Engineer: The target is the signal recognition particle 19 kDa protein.

Target sequence: MKKREGKIIWTVYFDSLKPRDKGRRVPKVLSVEKPRVDELVLAAKNAGYTDVLIESDKKFPAFWYESEGRIIVRTADRKSVVLKKIAVELVKLRREPKKK

Starting minibinder: HPGYSSAELDAMEEARDKVMELLQLRRGFREQNAKGMSYSLLKKGFDMFRELFQEIMNNPIARRMLAKEKPDVERFMVEFEAELARLKAAQ

Predicted structure:
């Protein structure tokens, strides 16, 4: 059966301005400056995730004094896979914005 | 690992992430050491630390992962709580 417990995905995981020992979980080439929670949602949807919950008022512990947010992605994918898929789409959103 | 279900692997991953968050927060406090932060902001951070520590202790997998660091974490909490009391009294 697919897992029903969600994977917690923090904006900090993808922030090129954060060192790994303070929360970044992807290489800098797969990160962006000051990612927003709305960008994470769109990146997750572009990666094919449909069961996504937004928690924009949650604080990442190491940076409790900053405005950070998270999404909850309910998927059978392991968290490492989720992180890579979201990171790829997040970079695409920042480097190839859609034309209106 | 061979022999773990997908659900067990997910639970272990979440537990590890919680423990990492606690230790990252402790390191952040030690490095910042009240560098210009108000008492109320430091207290909010410490309250988050205590809540996360309790969450870890209530999770058997996470508790086991924290076991070697637990004495230092508890000592840190006592010391920081004393420091918060001193900062409040100095107003």
């Amino acid at each position: 059966m697919k897992k029903r417990e969600g994977k917690i995905i923090w904006t900090v995981y993808f922030d090129s301005l954060k060192p790994r020992d303070k929360g970044r979980r992807v290489p800098k080439v797969l990160s962006v400056e000051k990612p927003r929670v709305d960008e994470l949602v769109l990146a997750a949807k572009n990666a094919g995730y449909t069961d996504v919950l937004i928690e924009s008022d949650k604080k990442f512990p190491a940076f409790w004094y900053e405005s950070e947010g998270r999404i909850i992605v309910r998927t059978a994918d392991r968290k490492s896979v989720v992180l890579k898929k979201i990171a790829v789409e997040l970079v695409k959103l920042r480097r190839e914005p859609k034309k209106k | 690992h061979p022999g773990y279900s997908s659900a067990e692997l997910d639970a272990m991953e979440e537990a590890r992430d919680k423990v990492m968050e606690l230790l990252q927060l402790r390191r952040g406090f030690r490095e910042q050491n009240a560098k210009g932060m108000s008492y109320s902001l430091l207290k909010k951070g410490f309250d988050m630390f205590r809540e996360l520590f309790q969450e870890i202790m209530n999770n058997p997998i996470a508790r086991r992962m924290l076991a070697k660091e637990k004495p230092d974490v508890e000592r840190f909490m006592v010391e920081f709580e004393a420091e918060l009391a001193r900062l409040k009294a100095a107003q």

All the structures and binding outcomes we discuss are computed predictions, not measurements. What does E13R, in the binder's first helix, do?

Analyst: Predicted affinity decreases sharply. Binder E13 forms a salt bridge with target R78, lies against target K79 and hydrogen bonds to its backbone. With arginine, the binder has no reliable placement, probably because a positive charge now faces two positive side chains.

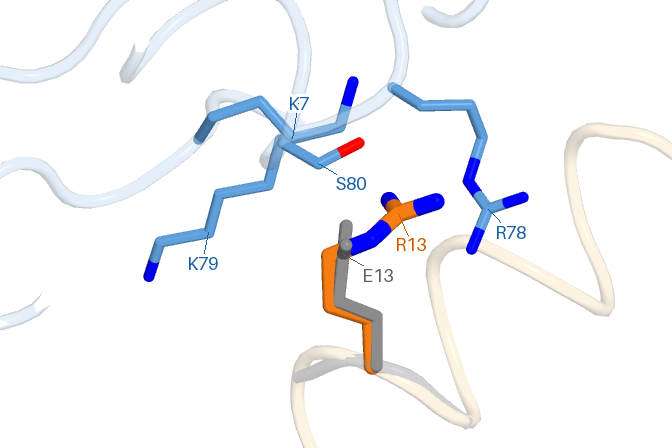
E13R overlaid on the earlier design's pose, with the old side chain gray, the new one orange and target K7, R78, K79 and S80 blue. The close-ups each come from a single predicted structure, whose polar contacts are dashed; only those that persist from model to model count as bonds in the text.

Engineer: What about D17A, one turn along?

Analyst: That gives a large predicted loss. Binder D17 pairs with both R25 and K79 of the target. Alanine can make neither salt bridge, which likely explains why no dependable pose emerges.

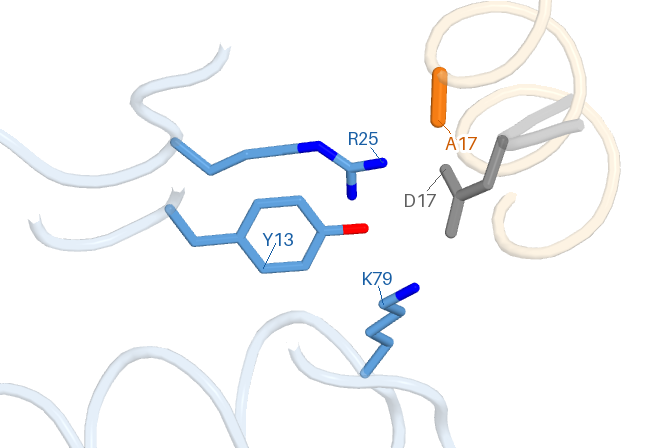
D17A beside target Y13, R25 and K79.

Engineer: And Q32R, toward the end of that helix?

Analyst: Predicted affinity is about unchanged, so the starting design stays. Binder Q32 rests on target Y65 and hydrogen bonds to it, while arginine finds no lasting partner. Elsewhere, binder D17 gains packing against target K79, which may compensate.

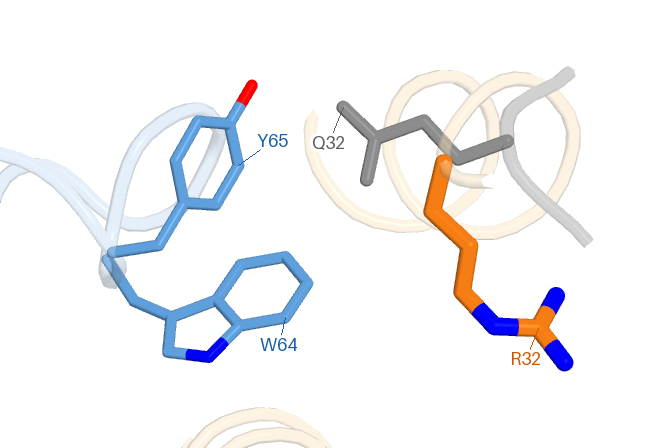
Q32R with target W64 and Y65.

Engineer: How does D10L fare, early in the helix?

Analyst: It brings a steep predicted loss. Binder D10 lies against target K7 and forms salt bridges with it and target R78. The leucine variant cannot be placed with confidence, suggesting that this basic patch needs an opposite charge more than a hydrophobic surface.

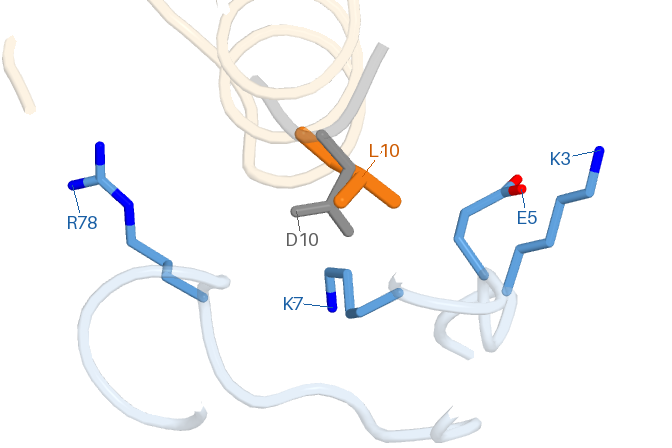
D10L among target K3, E5, K7 and R78.

Engineer: The next step is E14Y, also in the first helix.

Analyst: Predicted affinity increases, and this becomes the best design so far. Binder E14 sits near the like charge of target E5, whereas the neutral tyrosine just grazes target I8. Less repulsion and a side chain long enough to reach I8 may both help in this setting.

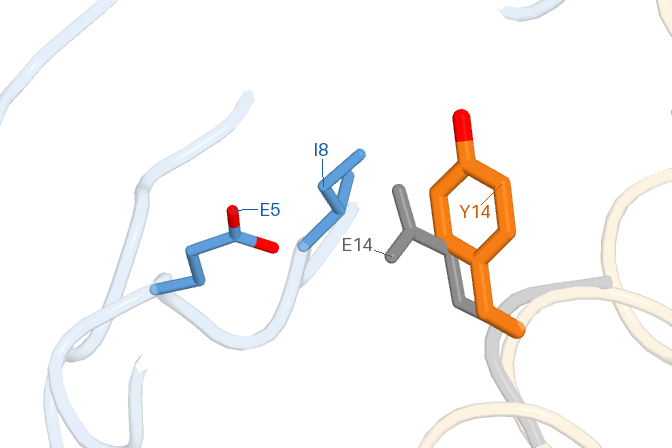
E14Y near target E5 and I8.

Engineer: With Y14 carried forward, what does M20I do?

Analyst: It makes little predicted difference and is not kept. Binder M20, midway along the first helix, leans on target R25, and the shorter isoleucine only brushes it. That packing seems to contribute little.

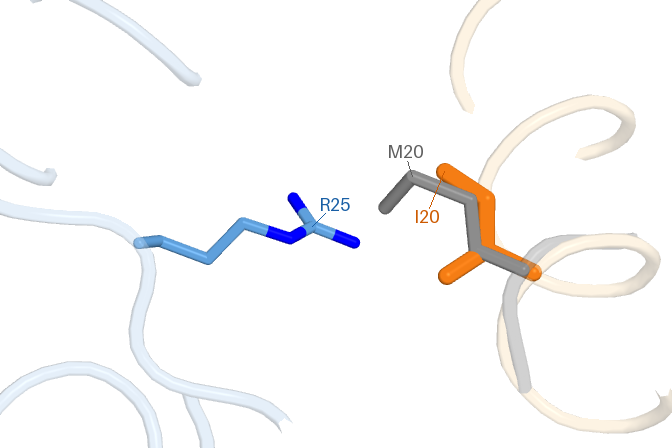
M20I next to target R25.

Engineer: What happens with Y14V?

Analyst: Predicted affinity falls a long way. Binder Y14 has only a light contact with target I8, yet valine leaves the pose uncertain. Its shorter reach or weaker tendency to form a helix could matter, but the contacts don't explain so large an effect.

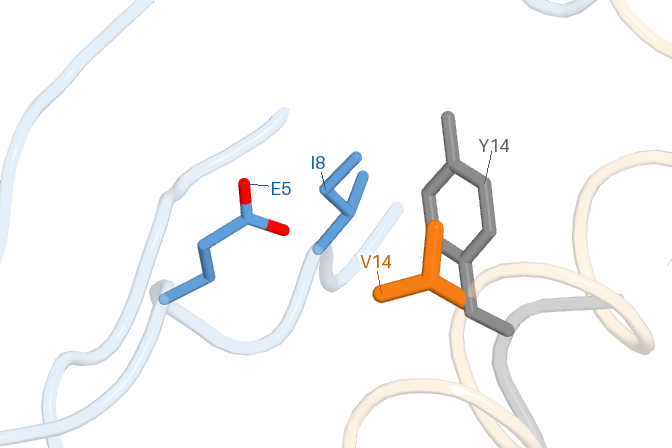
Y14V with target E5 and I8.

Engineer: Back at binder position 32, how about Q32N?

Analyst: The predicted loss is large. Glutamine lies against target W64 and Y65 and hydrogen bonds to Y65, while asparagine, one carbon shorter, yields no trustworthy pose. Since arginine gives up the Y65 contact at no clear cost, I suspect asparagine's poor fit to a helix more than a missing bond.

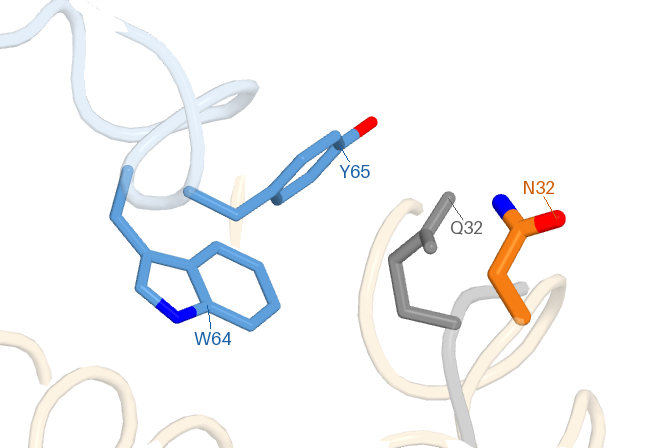
Q32N overlaid on the earlier design's pose, beside target W64 and Y65.

Engineer: What comes of L9V/E31N/L42A, spanning the first two helices?

Analyst: Together they greatly decrease predicted affinity. Binder V9 still meets target R78, as leucine does. However, binder N31 lacks the glutamate's salt bridge to target K22, and A42 lacks the leucine's faint contact with target W64. The salt bridge is a plausible cause, but no substitution is isolated.

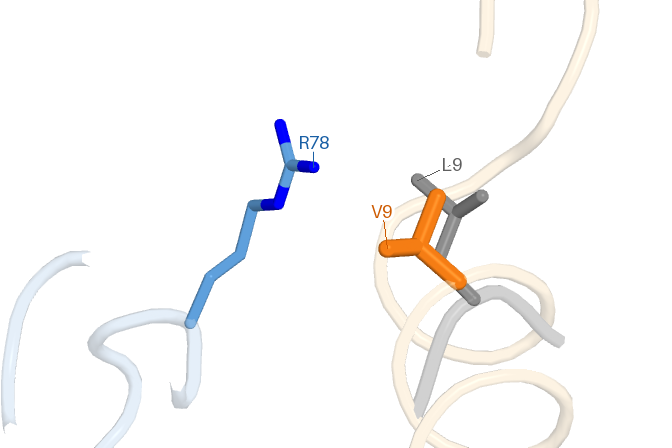
L9V against target R78.

Engineer: And Q24M/L25G/L41K, across the same helices?

Analyst: This is a heavy predicted loss. Beforehand, binder Q24 skims target residues 20 to 23, F60 and A62, and binder L25 sits on target P61 and W64. Binder L41 hydrogen bonds through its backbone to that same tryptophan. The variant has no convincing pose, so I can't apportion the blame.

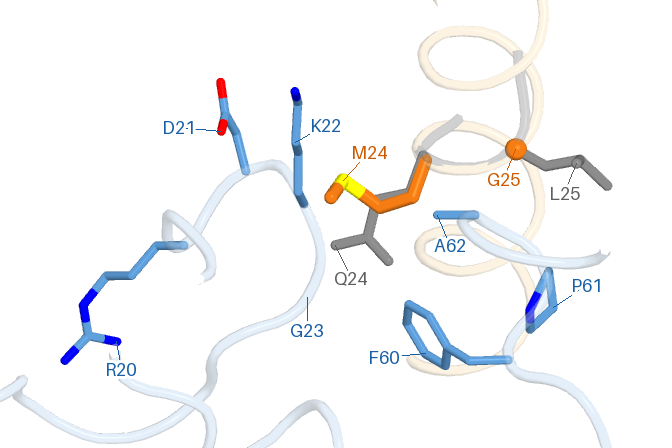
Q24M/L25G overlaid on the earlier design's pose, near target K22, F60, P61 and A62.

Engineer: What does M48I do in the second helix?

Analyst: It yields a predicted gain and is carried forward. Both side chains pack against target P61 and W64, so the contacts alone don't explain it. The less flexible isoleucine may lose less freedom when it settles on those rings.

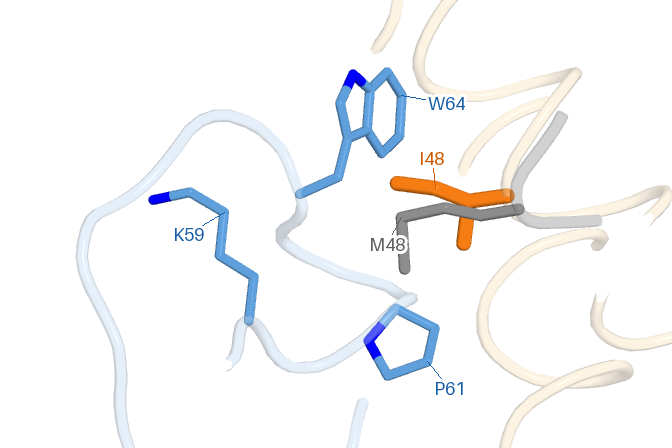
M48I facing target K59, P61 and W64.

Engineer: How about F29L, in the first helix?

Analyst: Predicted affinity rises, so L29 joins the best design so far. Leucine rests on target W64 just as phenylalanine does. An aromatic partner seems unnecessary there, and the smaller side chain may fit more comfortably.

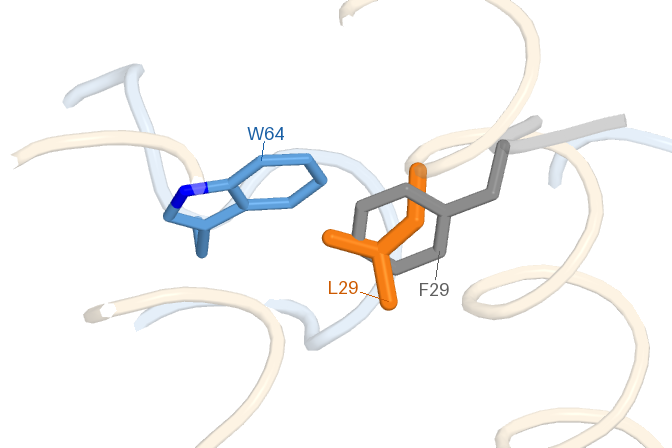
F29L against target W64.

Engineer: What about Q24L on its own?

Analyst: Predicted affinity holds roughly level, and the substitution is not adopted at this step. Leucine replaces the glutamine's glancing loop contacts with packing on target K22 and F60, and binder E21 gains a hydrogen bond to target W10. Closer contacts don't always add up to a predicted gain.

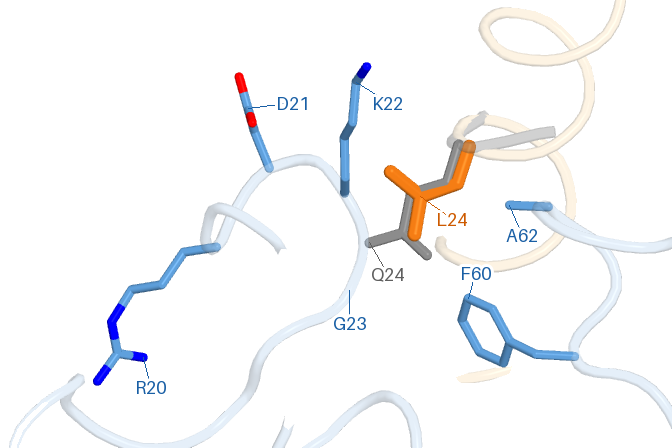
Q24L among target loop residues including K22, F60 and A62.

Engineer: And the combination Q24L/L25G/F53Y?

Analyst: There is a predicted gain, and all three are kept. Binder L24 again lies on target K22 and F60. Binder L25 packs against target P61, A62 and W64, whereas glycine only skims the first two. Position 53, in the binder's second helix, has no stable target contact either way.

Elsewhere, binder E21 gains its bond to target W10, and binder I48 reaches target K59. Binder R27 stops packing on target D21, and binder K18 approaches the like charge of target R70. Because Q24L alone is neutral, the gain appears to need at least one of the others. Glycine might let the surfaces settle together, but it also occurs in the losing Q24M/L25G/L41K, so its own effect is unresolved.

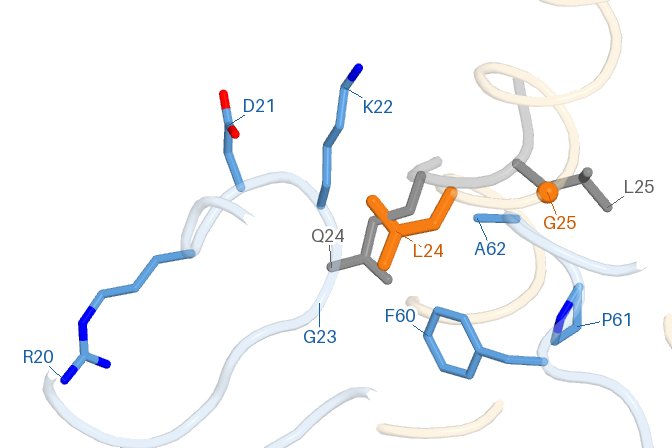
Q24L/L25G near target K22, F60, P61 and A62.

Engineer: What does Y14E do, restoring the starting residue in this design?

Analyst: Predicted affinity hardly moves, so Y14 stays. The tyrosine now packs against target I8. Glutamate instead hydrogen bonds to the I8 backbone and lies against target K79 in a salt bridge. Binder D10 also gains packing on target K7, and binder K18 is no longer close to target R70. Glutamate here finds a positive partner rather than target E5, which may be why tyrosine's earlier advantage disappears.

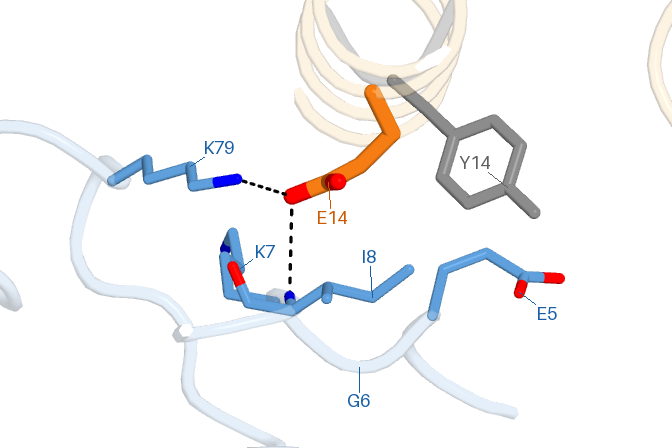
Y14E with target E5, K7, I8 and K79.

Engineer: How does D17W fare?

Analyst: Predicted affinity drops steeply. The aspartate's salt bridges to target R25 and K79 are impossible for tryptophan, and the binder has no reliable placement. Small alanine and bulky tryptophan both fare badly, which points to the missing negative charge.

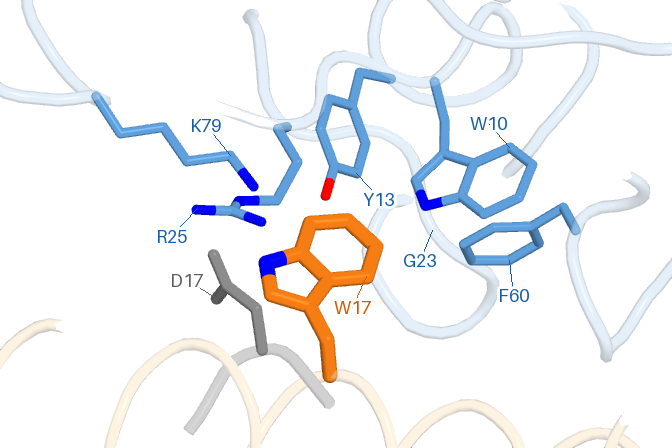
D17W overlaid on the earlier design's pose, near target W10, R25, F60 and K79.

Engineer: Which design is best overall?

Analyst: The one carrying E14Y/Q24L/L25G/F29L/M48I/F53Y. It shows a large predicted gain over the start, and its interface is modelled with confidence.

Final sequence: HPGYSSAELDAMEYARDKVMELLLGRRGLREQNAKGMSYSLLKKGFDIFRELYQEIMNNPIARRMLAKEKPDVERFMVEFEAELARLKAAQ

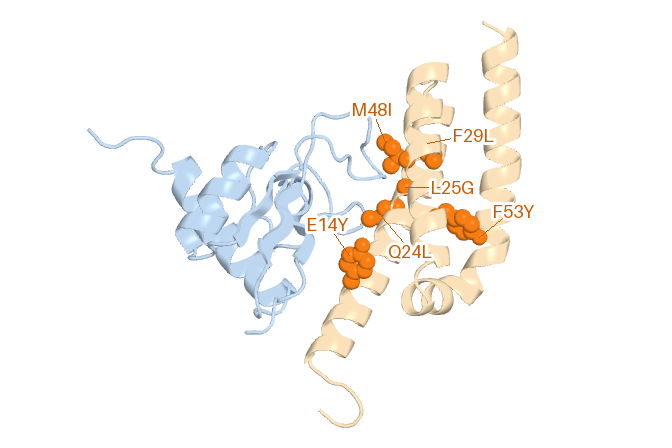
The whole final complex, with the target pale blue, the binder pale orange and the side chains that differ from the start as orange spheres.

Engineer: So what does this target want from a binder?

Analyst: The predictions favor an acidic stripe along the first helix, with binder D10, E13 and D17 meeting target K7, R25, R78 and K79. Further along, binder E21 hydrogen bonds to target W10, and binder R27 and E31 pair with target D21 and K22, though none of those three binder positions is varied alone.

They also favor hydrophobic cover for target P61, W64 and Y65. Leucine at binder position 29 and isoleucine at 48 are preferred, alongside binder M37 and L52. Binder L24, G25 and Y53 are supported only as a set. Binder position 14 suits tyrosine, or glutamate when it can reach target K79, and position 32 accepts the long side chains of glutamine or arginine.

What they disfavor in the binder is removing or reversing the negative charge at 10, 13 or 17, and placing short residues that suit helices poorly at 14 and 32, such as valine and asparagine respectively.